# Reading a nanobody interface with FliT, edit by edit

The target was FliT from Shewanella, the flagellar biosynthesis chaperone for FliD. Its binding site lay mainly on helices that mix hydrophobic and polar side chains, with a loop near the end of the chain alongside.

Target sequence: MSELDSINQLIINLFSEIESIPAENEKSDNLVSNLHELFQKRQLFIEKIINNELSVDEKALREQIDLTNQFSNRAQAISQNRKDLLSIGKSNKRKIQVYKTIDSDR

Starting nanobody (VHH): EVQLVESGGGLVQPGGSLRLSCAASGRFFFAYSMAWFRQAPGQEREFVAGINWNGDNTLYADSVRGRFTNSRDNSKNTLYLQMNSLRAEDTAVYYCAAVPVGFFGEIPDPSNYNYWGQGTLVTVSS

The two are predicted to dock like this:
């Protein structure tokens, strides 16, 4: 779906921006919040496909699932980096939602 | 939407084994992450095991790690829980649960799962 492709590109761009700045940067919290919103939008889209509310062939769905796994791994790395900073007591103002799926939890 | 039906529960002695099955109906079973939860009388529903969409990765509650094996067969639309070395504290109604693949929420949190079976009772009696 072209709409889903646009969401995916926005997510990729946000990942790059978040990774390019220190976790302590105050802008980082806003970027992570925007990433959460895009993940939620993306998830609703995938659920519409699975529930037959949008027509997509099986190959395209499998590609989106693989991409979900890639996004989850990348988000987990960001989340872990922020947890490390919080554990050393530098800043309690940064709130990091833990991105955990069965695919990425170690 | 997927419908889930568990089977394989029963009465077993401590140290025994059971294999639970969760048969799924509906399209795109491969697009769901799956989990087993259990609920003993008077207790909250607790996480047992989770498995990713293609079966490559599993997560276990500490209380069952090394004794239970979670697996799936996407060609048969079925999730399995092999339970070995059963203990009295494993007595519970076992539920399978499903959520479309994504990276929201905590895997052990039952509120993140959209679809649930009716449950199958496992009794471990000494």
């Amino acid at each position: 779906m072209s709409e889903l492709d646009s969401i995916n590109q926005l997510i990729i761009n946000l990942f790059s921006e978040i990774e390019s700045i220190p976790a302590e940067n105050e802008k980082s919290d806003n970027l992570v919040s925007n990433l959460h919103e895009l993940f939620q939008k993306r998830q609703l889209f995938i659920e519409k496909i699975i529930n037959n509310e949008l027509s997509v062939d099986e190959k395209a769905l499998r590609e989106q699932i693989d991409l979900t796994n890639q996004f989850s791994n990348r988000a987990q790395a960001i989340s872990q980096n922020r947890k490390d900073l919080l554990s050393i007591g530098k800043s309690n103002k940064r709130k990091i939602q833990v991105y955990k799926t069965i695919d990425s939890d170690r | 939407e997927v419908q889930l039906v568990e089977s394989g529960g029963g009465l077993v002695q401590p140290g025994g084994s059971l294999r639970l099955s969760c048969a799924a109906s509906g399209r795109f079973f491969f697009a769901y992450s799956m989990a087993w939860f259990r609920q003993a009388p008077g207790q909250e529903r607790e996480f047992v095991a989770g498995i990713n969409w293609n079966g490559d990765n599993t997560l276990y509650a500490d209380s069952v790690r090394g004794r239970f094996t979670n697996s799936r067969d996407n060609s048969k639309n079925t999730l399995y829980l092999q339970m070995n070395s059963l203990r009295a504290e494993d007595t519970a109604v076992y539920y399978c649960a499903a959520v479309p693949v994504g990276f929201f929420g905590e895997i052990p949190d039952p509120s993140n799962y959209n679809y649930w079976g009716q449950g199958t009772l496992v009794t471990v009696s000494s």

All structures and outcomes here were computed, and nothing was measured in the laboratory. Numbering runs sequentially along each chain, not by an antibody scheme.

Initially, the binder's CDR1 rested on the target's Ile50, Leu61 and Ile65, CDR2 reached the target's Ile65 and Asp103, and CDR3 lay around the target's Gln43. Each candidate was compared with the parent sequence, the best design up to that point. Edits always refer to the binder.

## Candidate 1

With p.Tyr32Glu in CDR1 and p.Phe103Tyr in CDR3, the candidate ranked lower. It could not be placed reliably, so its contacts were unknown. Binder Tyr32 had rested on the target's Ile50, a hydrophobic neighbour that may suit a charged glutamate poorly.

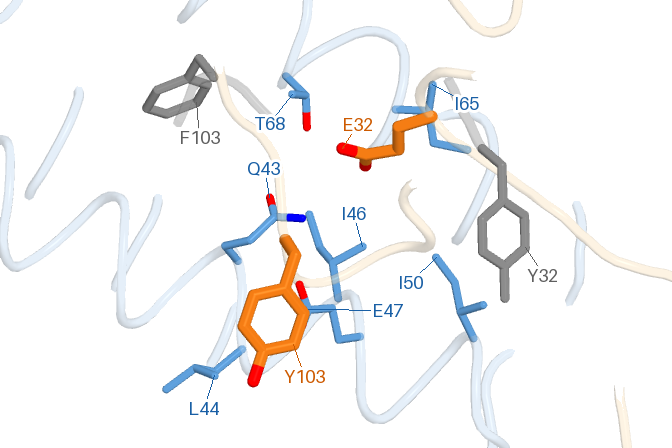
Edits p.Phe103Tyr and p.Tyr32Glu, overlaid on the earlier pose near target Gln43 and Ile50, with old side chains gray, new ones orange and target residues blue. In every panel, a dashed line is a polar contact in that particular model; the text goes by what most predictions agree on, which may be fewer bonds.

## Candidate 2

The pair p.Ala31Tyr (CDR1) and p.Gly102Lys (CDR3) ranked higher and became the parent sequence. Binder Ala31 had reached only the target's Ile50, whereas tyrosine also covered Ile46, Leu61 and Ile65. Binder Lys102 lay against the target's Gln43, which glycine had only grazed, and its backbone hydrogen-bonded to the target's Thr101. Either edit could have helped.

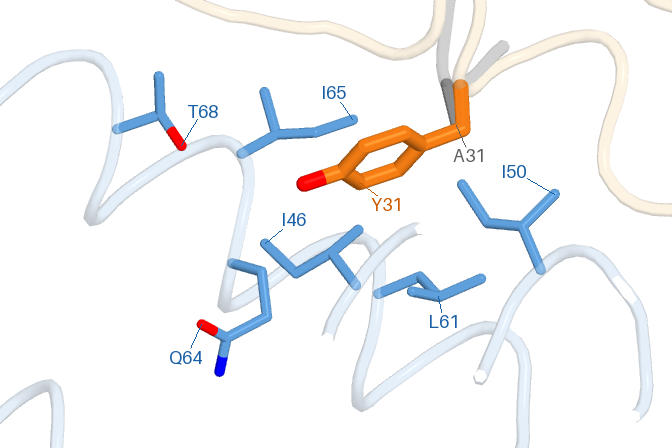
Edit p.Ala31Tyr beside target Ile46, Ile50, Leu61 and Ile65.

## Candidate 3

Combining p.Tyr31Ala, p.Trp53Tyr (CDR2) and p.Pro100Ile (CDR3) ranked far higher, and all three were carried forward. The binder shifted, leaving its restored Ala31 against the target's Ile65 alone. Binder Tyr53 kept tryptophan's contact with Ile65, added the target's Asp66 and Asn69, and hydrogen-bonded to Asp66. A ring with a hydroxyl plausibly suited this boundary between hydrophobic and polar surface. Binder Ile100 retained proline's packing on the target's Glu47 and Ile50, though not its backbone bond to Gln43.

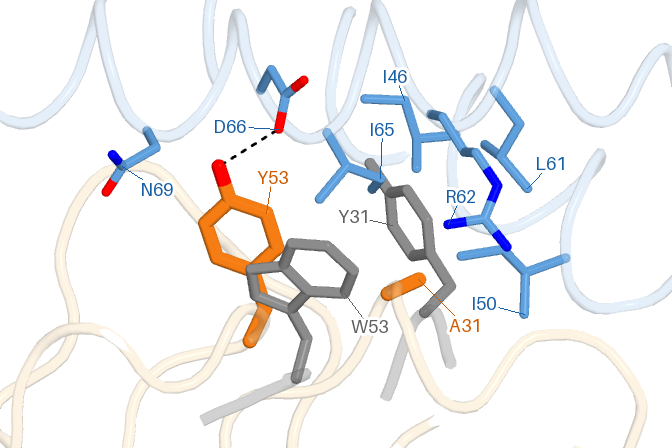
Edits p.Tyr31Ala and p.Trp53Tyr near target Ile50, Ile65, Asp66 and Asn69.

## Candidate 4

Reverting CDR3 with p.Ile100Pro and p.Lys102Gly ranked lower. In a shifted pose, proline met the target's Glu47 but missed Ile50, and glycine gave up lysine's packing on the target's Gln43. At least one of the two larger side chains therefore seemed useful.

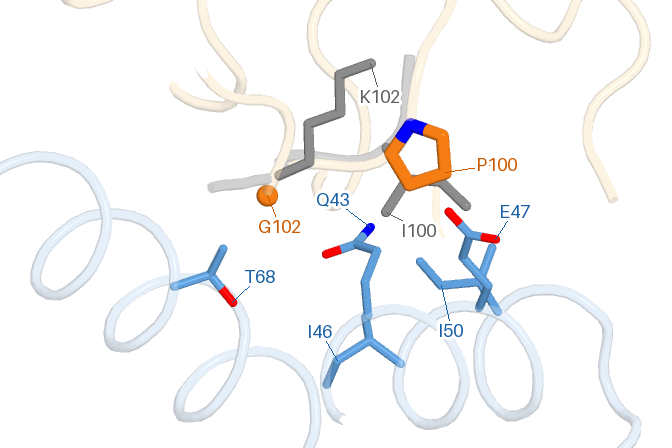
Edits p.Ile100Pro and p.Lys102Gly near target Gln43, Glu47 and Ile50.

## Candidate 5

The edits p.Tyr32Trp and p.Lys102Leu ranked far lower. Tryptophan, like tyrosine, only brushed the target's Ile50, so the bigger ring added little. As the binder moved, leucine lost the packing that lysine had made against the target's Gln43. That polar neighbourhood may prefer a long, flexible, charged side chain.

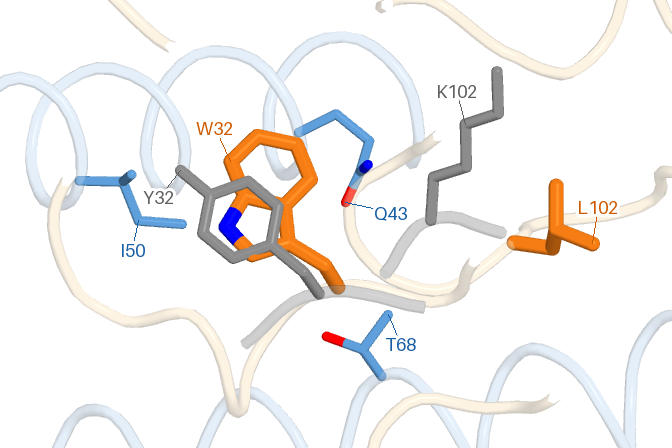
Edits p.Lys102Leu and p.Tyr32Trp near target Gln43, Ile50 and Thr68.

## Candidate 6

A candidate carrying p.Phe28Leu, p.Phe30Trp and p.Val101Lys ranked far lower. Binder Leu28 kept the target's Ile50 but traded Leu61 for Val56 and Glu58. Binder Trp30 added the target's Ile65 and a hydrogen bond to Glu58, while binder Lys101 left Ile65 for Asn69. The pose moved, and the new contacts may not have offset the disturbed hydrophobic fit.

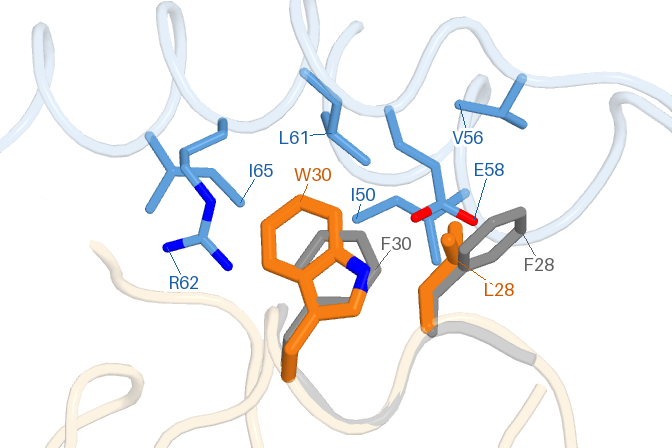
Edits p.Phe30Trp and p.Phe28Leu near target Ile50, Glu58 and Leu61, with the old binder overlaid on the new pose.

## Candidate 7

Introducing p.Ala31Leu and p.Tyr53Leu gave a far lower ranking. In the altered pose, binder Leu31 met the target's Ile50 and Leu61 instead of Ile65. Binder Leu53 still touched the target's Ile65 but lost Asp66 and Asn69. Leucine's side chain cannot hydrogen-bond, which probably mattered at this polar edge.

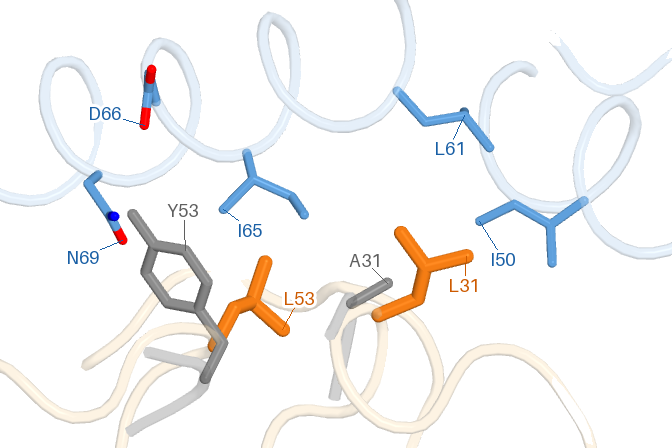
Edits p.Tyr53Leu and p.Ala31Leu near target Leu61, Ile65 and Asp66.

## Candidate 8

Together, p.Arg27Ala, p.Phe30Arg and p.Tyr53Leu ranked far lower. No dependable pose emerged. The edits removed side chains that had hydrogen-bonded to the target's Asn52 and Asp66, along with the ring lying on its Glu58, Leu61 and Arg62. Their separate costs could not be resolved.

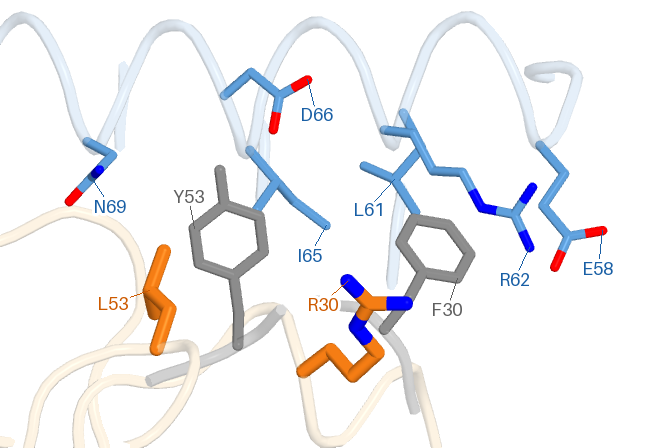
Edits p.Phe30Arg and p.Tyr53Leu near target Glu58, Leu61 and Asp66.

## Candidate 9

The set p.Phe30Arg, p.Val101Ala and p.Lys102Gly ranked far lower. Binder Arg30 formed a salt bridge with the target's Glu58 but abandoned phenylalanine's packing. The shortened CDR3 residues lost their contacts with the target's Gln43 and Ile65, and in the shifted pose binder Phe103 left the target's Phe39 and Phe71. One charge pair apparently could not replace so much packing.

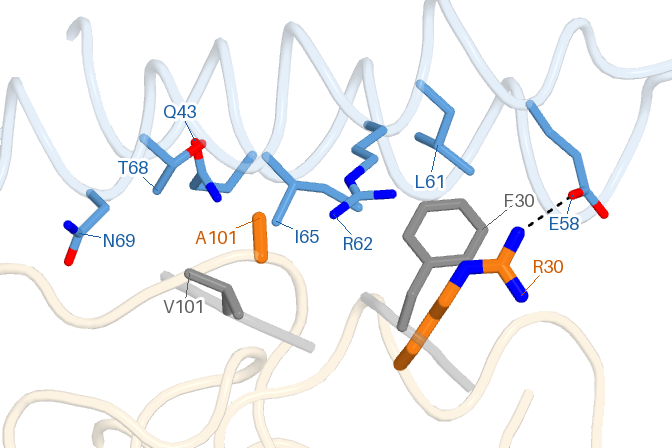
Edits p.Val101Ala and p.Phe30Arg near target Gln43, Glu58 and Ile65.

## Candidate 10

With p.Phe28Tyr and p.Ser33Asn in CDR1 and p.Glu106Asp in CDR3, the design ranked higher and became the parent sequence. Binder Tyr28 preserved the ring's contacts with the target's Ile50 and Leu61. Where serine had lacked a stable partner, binder Asn33 touched and hydrogen-bonded to the target's Tyr99, a plausible benefit of its longer amide side chain. Binder Asp106 merely grazed the target's Lys100. The pose shifted, loosening binder Lys102 from the target's Gln43.

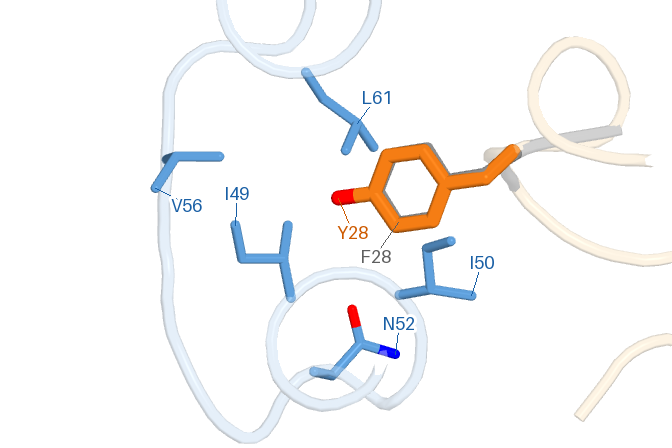
Edit p.Phe28Tyr beside target Ile50, Asn52 and Leu61.

## Candidate 11

Applying p.Phe30Asn, p.Asn33Leu and p.Lys102Gln produced a far lower rank. The placement was too uncertain to read contacts. Chemically, the edits put a small polar group where a ring had covered the target's Leu61, and removed the amide that had bonded to its Tyr99.

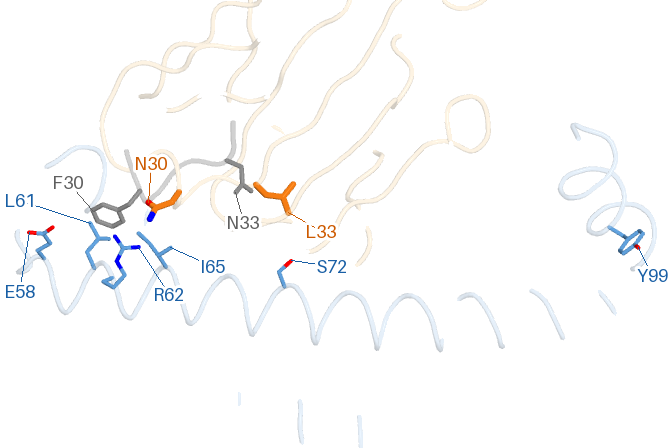
Edits p.Phe30Asn and p.Asn33Leu near target Leu61, Arg62 and Tyr99.

## Candidate 12

The combination of p.Phe30His and p.Lys102Ile ranked far lower, without a trustworthy pose. Histidine is smaller and more polar than phenylalanine and might cover the target's Leu61 less well. Binder Lys102 had made only glancing contacts, so these said little about any cost of replacing it.

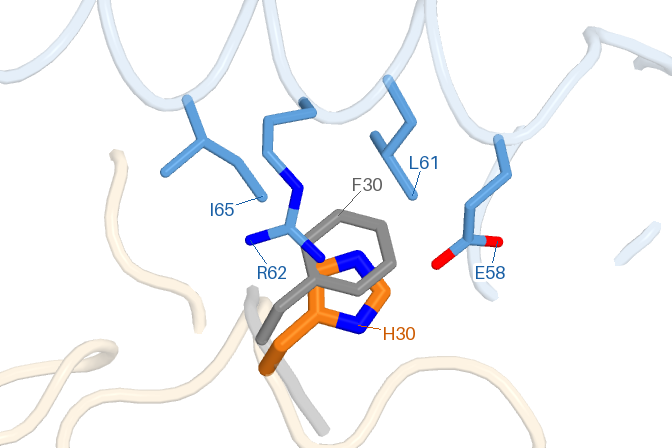
Edit p.Phe30His near target Glu58, Leu61 and Arg62.

## Candidate 13

For p.Asn33Ser, p.Tyr53Trp and p.Lys102Leu, the ranking was far lower. The binder moved, and neither its Ser33 nor its Leu102 found a lasting partner. Binder Trp53 lay on the target's Ile65, Thr68 and Asn69 but missed Asp66. Losing the hydrogen bonds to the target's Tyr99 and Asp66 offered a likely explanation.

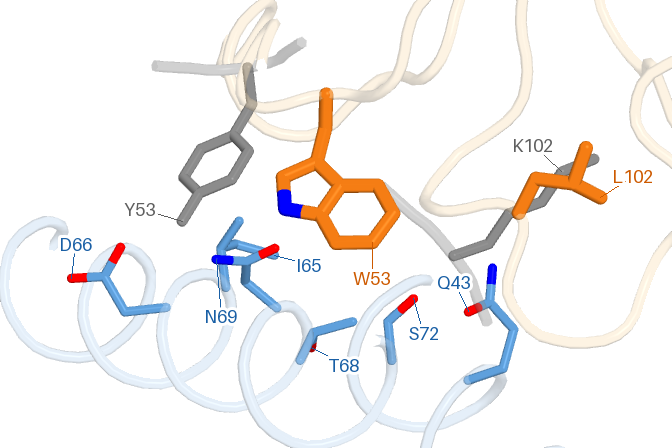
Edits p.Tyr53Trp and p.Lys102Leu near target Gln43, Ile65 and Asp66.

## Candidate 14

The edits p.Ala31Phe, p.Phe103Tyr and p.Ile107Pro ranked far lower. Binder Phe31 spread across the target's Ile46, Ile50, Leu61 and Ile65, and binder Tyr103 kept Phe39 and Phe71 while adding a hydrogen bond to the target's Arg42. However, proline lost isoleucine's contact with the target's Tyr99, and the unedited binder Tyr53 left Asp66. Local gains seemed to have come at the expense of neighbouring contacts.

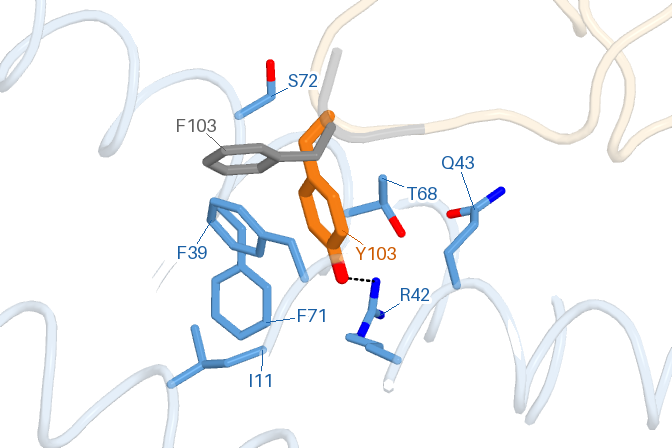
Edit p.Phe103Tyr beside target Phe39, Arg42 and Phe71.

## Candidate 15

This candidate combined p.Arg27Phe, p.Tyr28Arg and p.Gly105Met and ranked lower. Binder Arg28 hydrogen-bonded to the target's Asn52 and Ile49 backbone and kept Leu61, but lost Ile50. The other new side chains made no consistent contact, leaving hydrophobic groups possibly exposed. As the pose shifted, binder Phe103 also lost its backbone bond to the target's Ser72.

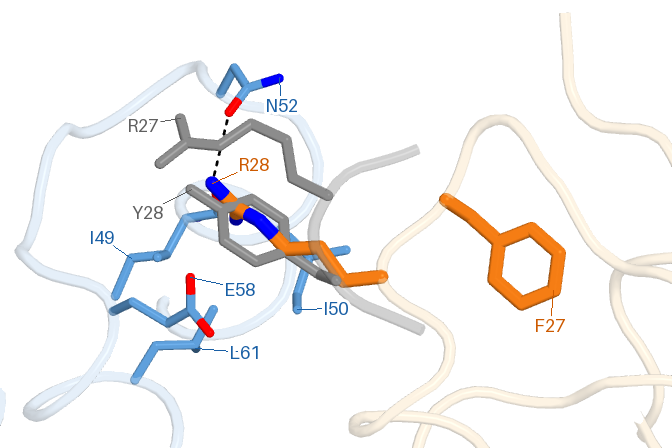
Edits p.Tyr28Arg and p.Arg27Phe near target Ile49, Ile50 and Asn52.

## Candidate 16

Changing CDR3 by p.Ile100Thr, p.Val101Ile and p.Phe104Trp ranked lower. Binder Thr100 kept the target's Ile50 but lost Glu47, while binder Ile101 reproduced valine's contacts. In the shifted pose, binder Trp104 rested on the target's Gln43 rather than His36, Ile96 and Gln97, suggesting that the larger ring fitted phenylalanine's place poorly.

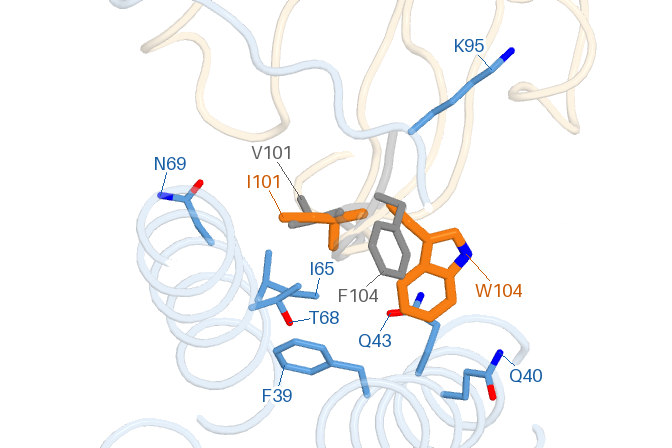
Edits p.Phe104Trp and p.Val101Ile near target Phe39, Gln43 and Ile65.

## Candidate 17

With p.Phe30Tyr, p.Val101His and p.Asn112Val (CDR3), the candidate ranked lower. The pose moved, and binder Tyr30 kept the target's Glu58 and Arg62 but lost Leu61. Binder His101 retained valine's contacts and added a hydrogen bond to the target's Asn69, while binder Val112 had no regular partner. The lost hydrophobic contact may have outweighed the new bond.

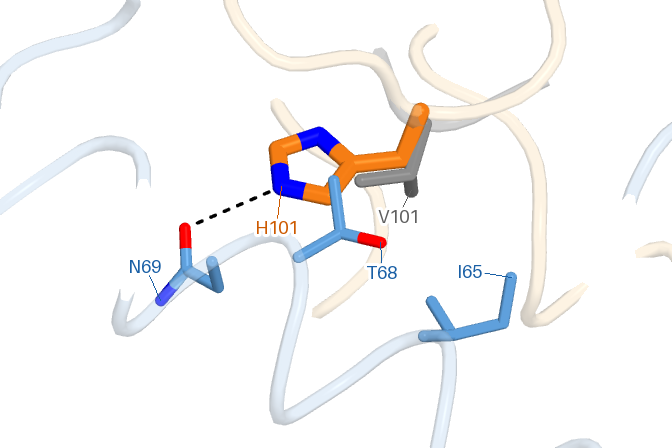
Edit p.Val101His beside target Ile65, Thr68 and Asn69.

## The resulting design

Candidate 10 was the best overall and ranked far higher than the start, with moderate confidence in its predicted interface. It carried p.Phe28Tyr, p.Ser33Asn, p.Trp53Tyr, p.Pro100Ile, p.Gly102Lys and p.Glu106Asp.

Final sequence: EVQLVESGGGLVQPGGSLRLSCAASGRYFFAYNMAWFRQAPGQEREFVAGINYNGDNTLYADSVRGRFTNSRDNSKNTLYLQMNSLRAEDTAVYYCAAVIVKFFGDIPDPSNYNYWGQGTLVTVSS

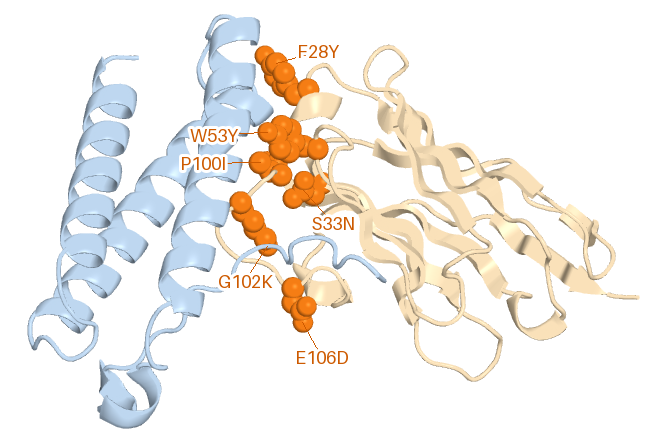
The final complex, with the target pale blue, the binder pale orange and side chains that differ from the start as orange spheres.

## What this target wants from a binder

Because edits always came in groups, these preferences were inferences. The predictions favored covering the target's Ile50, Leu61 and Ile65 with an aromatic ring at binder position 28, phenylalanine at 30, a small alanine at 31, and branched hydrophobic residues at 100 and 101. Binder Phe103 suited the target's Phe39 and Phe71, and binder Phe104 suited its His36, Ile96 and Gln97.

At the polar edges, they favored binder Tyr53 bonding to the target's Asp66, and binder Asn33 bonding to the target's Tyr99 with binder Ile107 packed alongside. Lysine was preferred at binder position 102, although its light contacts did not explain why.

The predictions argued against replacing binder Phe30, Tyr53, Val101 or Lys102, since every candidate that did so ranked lower. They also discouraged trading hydrophobic packing for an isolated polar bond, or adding bulk that displaced neighbouring contacts.